Mutating a nanobody against a Listeria phosphatase

The target is the nucleoside triphosphate/diphosphate phosphatase of Listeria monocytogenes serotype 4b. The site spans several strands and neighboring loops, where aromatic side chains lie among charged ones.

Target sequence: MYLPKEKEIIQIKSYKHNGKLHRTWKKTVVLKSTENIIIGGNDHTLVVEADGRKWVTREPSICYFHSDYWFNVISMIREDGIYHYCNLGTPFAVDEQALKYIDYDLDIKVFPDGRFHLLDEGEYEQHRRQMKYPDSIDRILRHNVDVLSHWILDKKGPFSPDYIDIWYEKYKEYR

Starting nanobody sequence: EVQLVESGGGLVQPGGSLRLSCAASGFTLSDYYMSWVRQAPGKGLEWIGRINEGGSTNYNPSLQSLVTISRDNSKNTLYLQMNSLRAEDTATYYCARETPFGGGGFEYWGQGTTVTVSS

A model of the two together, with the target as the first chain:
Amino acid sequence: MYLPKEKEIIQIKSYKHNGKLHRTWKKTVVLKSTENIIIGGNDHTLVVEADGRKWVTREPSICYFHSDYWFNVISMIREDGIYHYCNLGTPFAVDEQALKYIDYDLDIKVFPDGRFHLLDEGEYEQHRRQMKYPDSIDRILRHNVDVLSHWILDKKGPFSPDYIDIWYEKYKEYR
Amino acid sequence: EVQLVESGGGLVQPGGSLRLSCAASGFTLSDYYMSWVRQAPGKGLEWIGRINEGGSTNYNPSLQSLVTISRDNSKNTLYLQMNSLRAEDTATYYCARETPFGGGGFEYWGQGTTVTVSS
């Protein structure tokens, strides 16, 4: 198993169920790297979309990946607080090219006051039909929506305010 | 399916005001950054401003005194108020939904509505 080193700059690539490349973040600094958890930071990183469009992020972000959970968390550091976008998708895999996962359309958005909302259910159902997601994948995704919701309510991991602030300081040191 | 439909464009005299609308369907506006962007004939895209999930706005500094972005969550509709219009404000105006994880990436666009400022 490839394990990137702290301070290493990696790419993050998400794919759709049909194997097509969905989105690439070109530069993310590794802040923590264990077999089970990778934490990264980026700011003003180039993003490449499936259709080749390119754009540059404008906010610092801390991303969290866990090998056992079917979600990852992108925490955006804004003037009015920390927002989290939580993608439902496969656990990550890492090779020499990138950190990779399959994006399964569903997202949870978390506001600075702790409110959260499940997004894109209509898009999920459309893609599930079109790409014929197995029922076993749907069950895992629904279970992980529940797991993620409990993490948010319990302020676990990336949902602790101090957690993101601590990792953002490390990002500033390593960048 | 996600749709954004702009309306309210037309012919307006210099010094006039106009309010554009962007009706959104297939998603909740207040879950995303939303932007207004314009393109004058023969020119590139120009970002006007954005409204975040909580309602805070940011504007292109060159346009800040002339424009106001707002939304009505009960109608799932985004607005652009433009005042003291000039001939150089002639353009097609688009609303766009940004990606959920950081600004500048526009996933969905409307078809645009055209504003012509002419005496």

Numbering is sequential along each chain, with no antibody scheme. All structures and outcomes here come from computation, and none from an experiment. Each step mutates the parent, the best binder so far, in its binding loops (CDR1, CDR2 and CDR3).

Step 1. In the binder's CDR3, E98 forms a salt bridge with target R58, and T99 rests against target W55. Is the E98Q/T99Y variant predicted to bind more strongly than the starting design?

Prediction: Yes, stronger, and it becomes the parent. Q98 has no stable contact, but Y99 lies against target E49 and W55. Binder S56 gains a hydrogen bond to target D80, and binder G102 pairs backbones with target R58. The larger ring may outweigh the lost salt bridge, though neither mutation is tested alone.

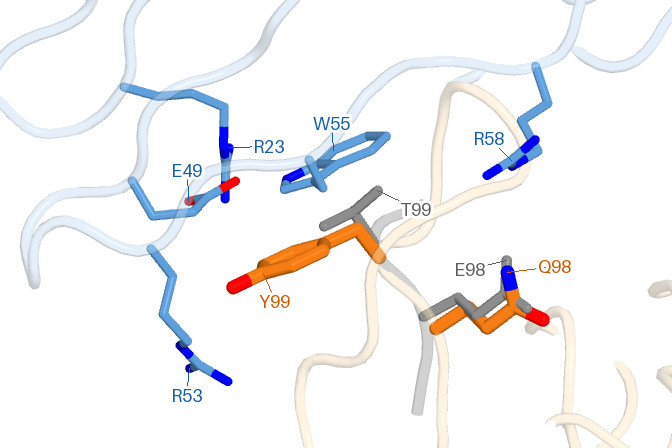
E98Q/T99Y near target E49, W55 and R58, with old side chains gray, new ones orange and target residues blue. These views use one predicted model apiece and draw its polar contacts as dashes; the text follows the consensus of the predictions, so the two can differ.

Step 2. Binder S30, in CDR1, only grazes target F111. Does S30M improve modelled binding?

Prediction: No, it makes binding worse. M30 settles against F111, but amid other shifts binder E53 loses target Y83, binder P100 loses target Y85, and the backbone pairing with target R58 disappears. The new contacts apparently do not repay these losses.

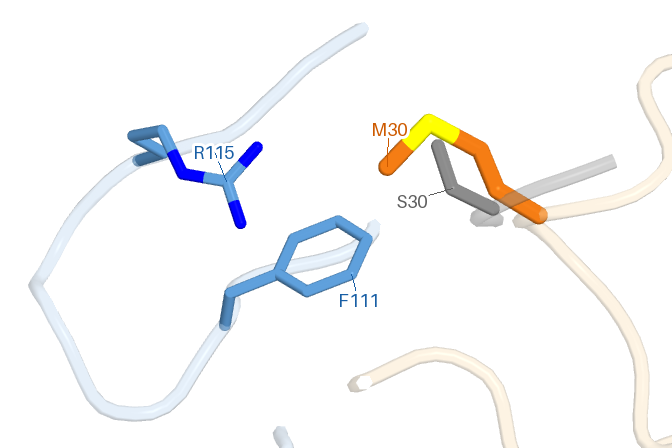
S30M beside target F111 and R115.

Step 3. Binder N52, in CDR2, hydrogen-bonds to target D80. Weaker or stronger in the model: the binder with N52S?

Prediction: Much weaker. The binder can no longer be placed reliably. Serine is also polar, but may be too short to reach D80.

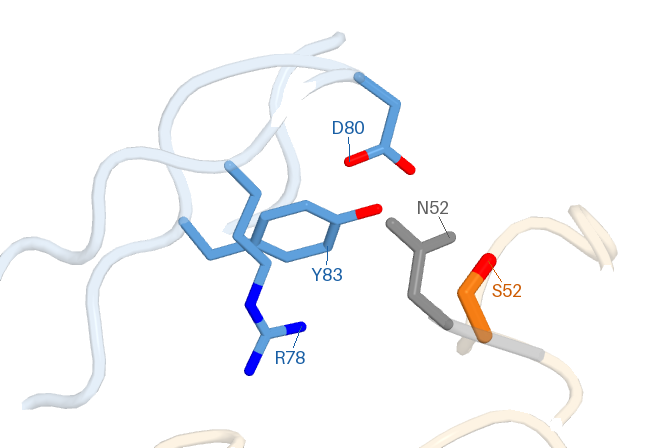
N52S near target R78, D80 and Y83.

Step 4. Binder Y33, in CDR1, hydrogen-bonds to target E59 and leans on target R78, while binder Y99 covers target E49 and W55. Is Y33K/Y99H expected to bind more strongly than the parent?

Prediction: No, far weaker, with no trustworthy bound structure. Lysine may be repelled by the target's arginines, and histidine offers a smaller ring; either could be responsible.

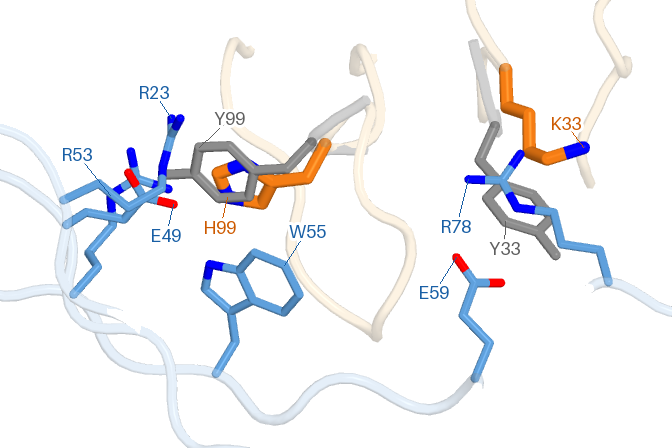
Y33K/Y99H with target E49, W55, E59 and R78.

Step 5. In the binder's CDR3, G103 brushes target R58 and E59, and G104 brushes target W55 and V56. Does G103K/G104L help the modelled binder stick?

Prediction: No, binding is much worse. K103 reaches target H44, R58 and the V56 backbone, but L104 finds no lasting partner. Binder Y33 and N52 lose their hydrogen bonds to target E59 and D80. Replacing flexible glycines probably reshapes the loop and disturbs its neighbors.

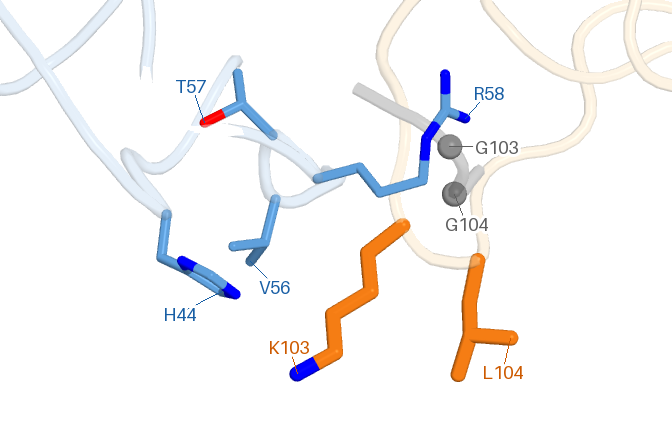
G103K/G104L near target H44, V56 and R58, with the parent overlaid on the variant's pose.

Step 6. Binder Y99 sits against target E49 and W55, and binder G103 lightly touches target R58 and E59. Is predicted binding weaker or stronger with Y99R/G103Y?

Prediction: Much weaker, and no dependable pose emerges. Arginine sacrifices an aromatic ring, and tyrosine may crowd the loop, but their effects cannot be separated.

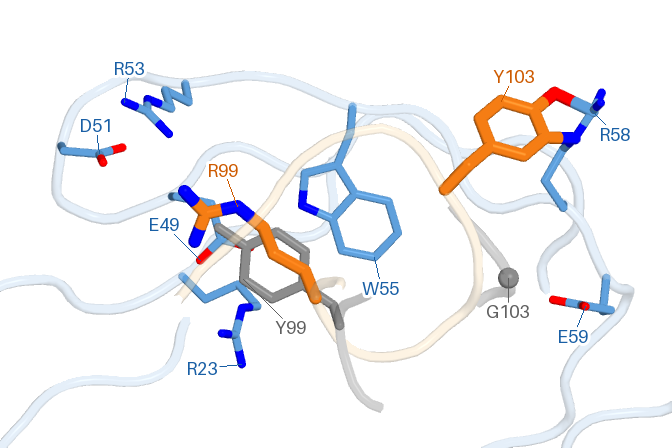
Y99R/G103Y with target E49, W55, R58 and E59.

Step 7. Binder G54, in CDR2, hydrogen-bonds through its backbone to target Y83. Binder F101, in CDR3, nestles among target R23, W25, W55 and Y85. Is G54Y/F101G computed to be a stronger binder?

Prediction: No, far weaker, and it docks differently. Y54 meets target F111 and hydrogen-bonds to target R115, while the G101 backbone bonds to target N87. Emptying the aromatic pocket is a plausible cause, although Y54 may contribute.

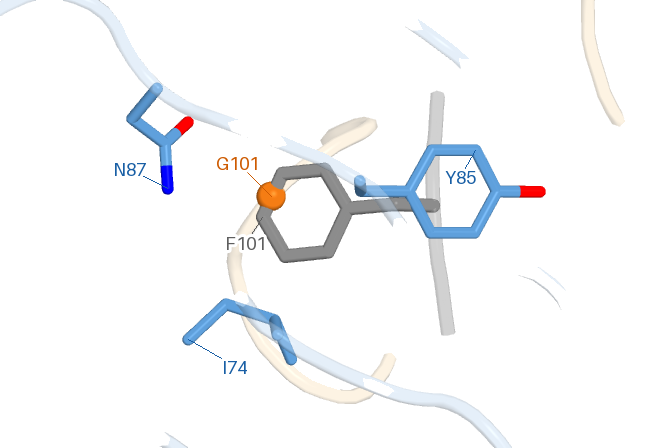
F101G near target I74, Y85 and N87, with the parent overlaid on the variant's pose.

Step 8. Binder Y33 contacts target E59 and R78. Binder E53, in CDR2, forms salt bridges with target R78 and K109 and touches target Y83 and F111. Does Y33N/E53Y improve predicted binding?

Prediction: No, it makes binding far worse, leaving the binder's position uncertain. Tyrosine cannot replace glutamate's charge, which likely matters, though losing the ring at 33 could also hurt.

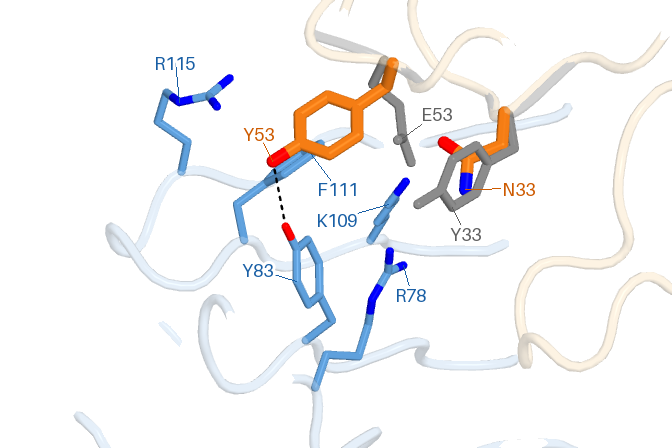
Y33N/E53Y near target R78, Y83 and K109, with the parent overlaid on the variant's pose.

Step 9. Binder D31, in CDR1, hydrogen-bonds to target H117, touches target L119 and bonds through its backbone to target K109. Binder Y99 still rests on target E49 and W55. Weaker or stronger in the model: D31F/Y99P?

Prediction: Much weaker, without a reliable complex. Phenylalanine lacks aspartate's hydrogen-bonding groups, while proline removes an aromatic surface and constrains the backbone. Either change might explain the result.

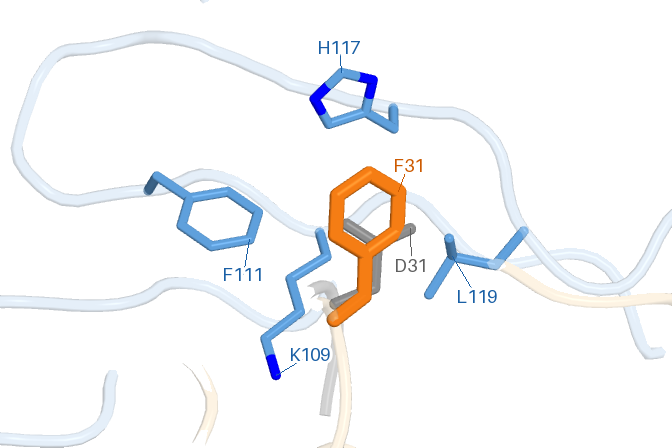
D31F with target K109, H117 and L119.

Step 10. Y99F removes only the hydroxyl from the binder ring lying against target E49 and W55. Is this variant predicted to be stronger?

Prediction: No, about equivalent, so the parent keeps Y99. F99 holds both contacts, suggesting that the ring matters more than its hydroxyl. Binder Y33 and S56 lose their hydrogen bonds, while binder G102 gains one to target E59.

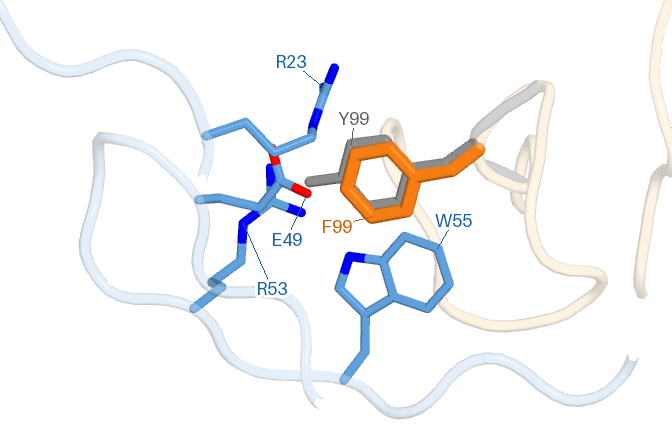
Y99F beside target E49, R53 and W55.

Step 11. Binder G102, in CDR3, makes backbone-to-backbone hydrogen bonds with target R58 and E59. Does G102Y tighten modelled binding?

Prediction: No, binding is far worse, and no convincing pose is found. Such a close backbone approach probably depends on glycine's small size and flexibility.

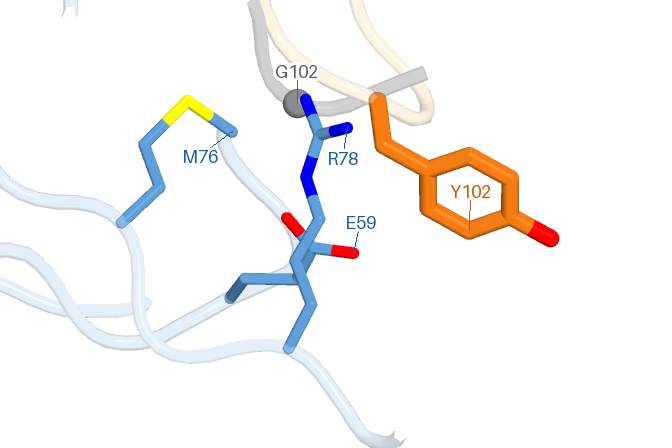
G102Y near target E59, M76 and R78, with the parent overlaid on the variant's pose.

Step 12. In the binder's CDR2, N52 and S56 both hydrogen-bond to target D80. Is N52V/S56Y expected to be weaker or stronger?

Prediction: Much weaker, with no clear placement. Valine's side chain cannot donate a hydrogen bond, and tyrosine may be too bulky. Together with N52S, this suggests a need for asparagine at 52, while S56Y's own effect remains unknown.

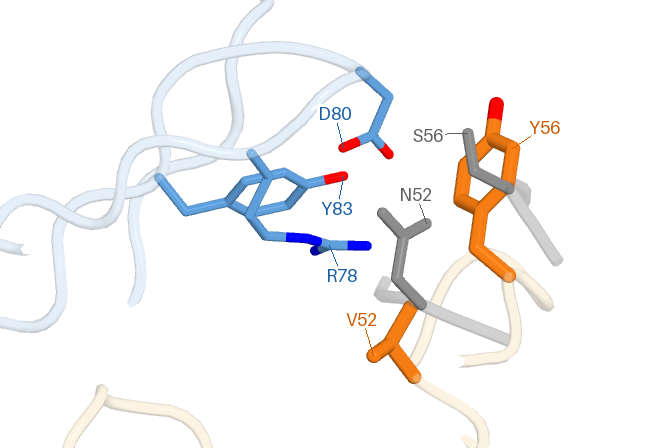
N52V/S56Y with target R78, D80 and Y83.

Step 13. Binder G54 offers target Y83 only a backbone hydrogen bond. Is G54M predicted to bind more strongly than the parent?

Prediction: Yes, stronger, and it is carried forward. M54 fits against target Y83, F111, P112 and D113. Its flexible, nonpolar side chain probably buries enough surface to offset the hydrogen bonds lost here and at binder Y33 and S56. The room available at 54 also makes F101G the likelier culprit in step 7.

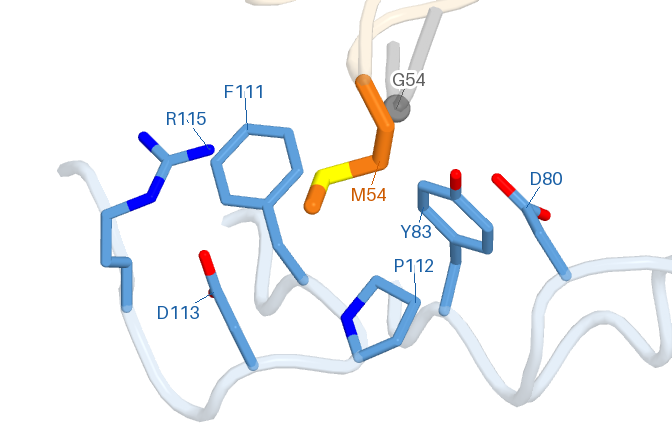
G54M among target Y83, F111, P112 and D113.

Step 14. Binder Y33 now touches only target R78, and binder R50, in CDR2, has no persistent target contact. Does Y33E/R50D improve computed binding?

Prediction: Yes, it improves binding, and both mutations are kept. E33 forms salt bridges with target R58 and R78, while D50 only skims R58. Binder Q98 and the G103 backbone now hydrogen-bond to R58, as binder G102 gives up bonds to that target loop. A more negative surface likely suits these arginines, though neither mutation can be credited alone.

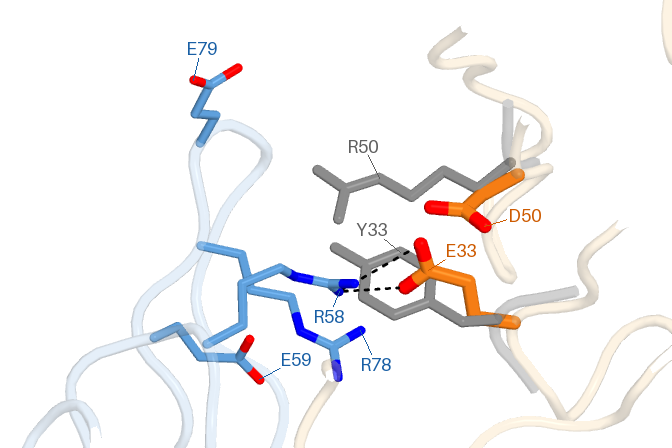
Y33E/R50D near target R58, E59 and R78.

The best design overall carries Y33E/R50D/G54M/E98Q/T99Y. It has a confidently modelled interface and is predicted to bind far better than the starting nanobody.

Final sequence: EVQLVESGGGLVQPGGSLRLSCAASGFTLSDYEMSWVRQAPGKGLEWIGDINEMGSTNYNPSLQSLVTISRDNSKNTLYLQMNSLRAEDTATYYCARQYPFGGGGFEYWGQGTTVTVSS

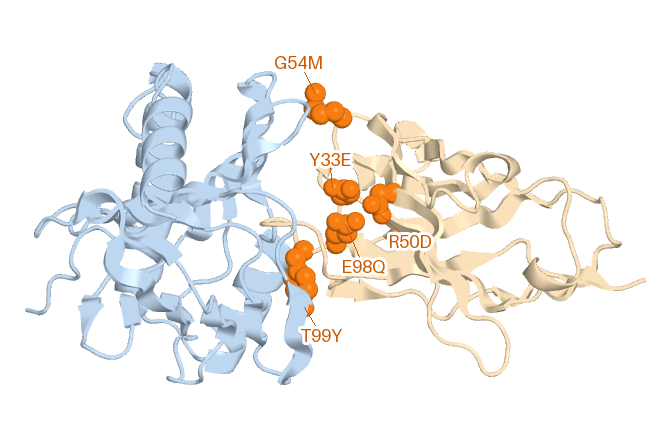
The whole final complex, with the target pale blue, the binder pale orange and mutated side chains as orange spheres.

The predictions favor acidic binder residues facing target R58, R78 and K109: E53, and E33 introduced together with D50. They favor aromatic rings at binder 99 and 101 around target W55, with tyrosine or phenylalanine serving at 99, and methionine at 54 against target Y83 and P112. Binder N52 and D31 supply hydrogen bonds to target D80 and H117. The predictions argue against replacing N52, putting methionine at 30 or adding bulk to binder glycines 102 to 104. On the weaker evidence of paired mutations, they also discourage positive charge at 33 or 99, proline at 99, and giving up D31, E53 or F101.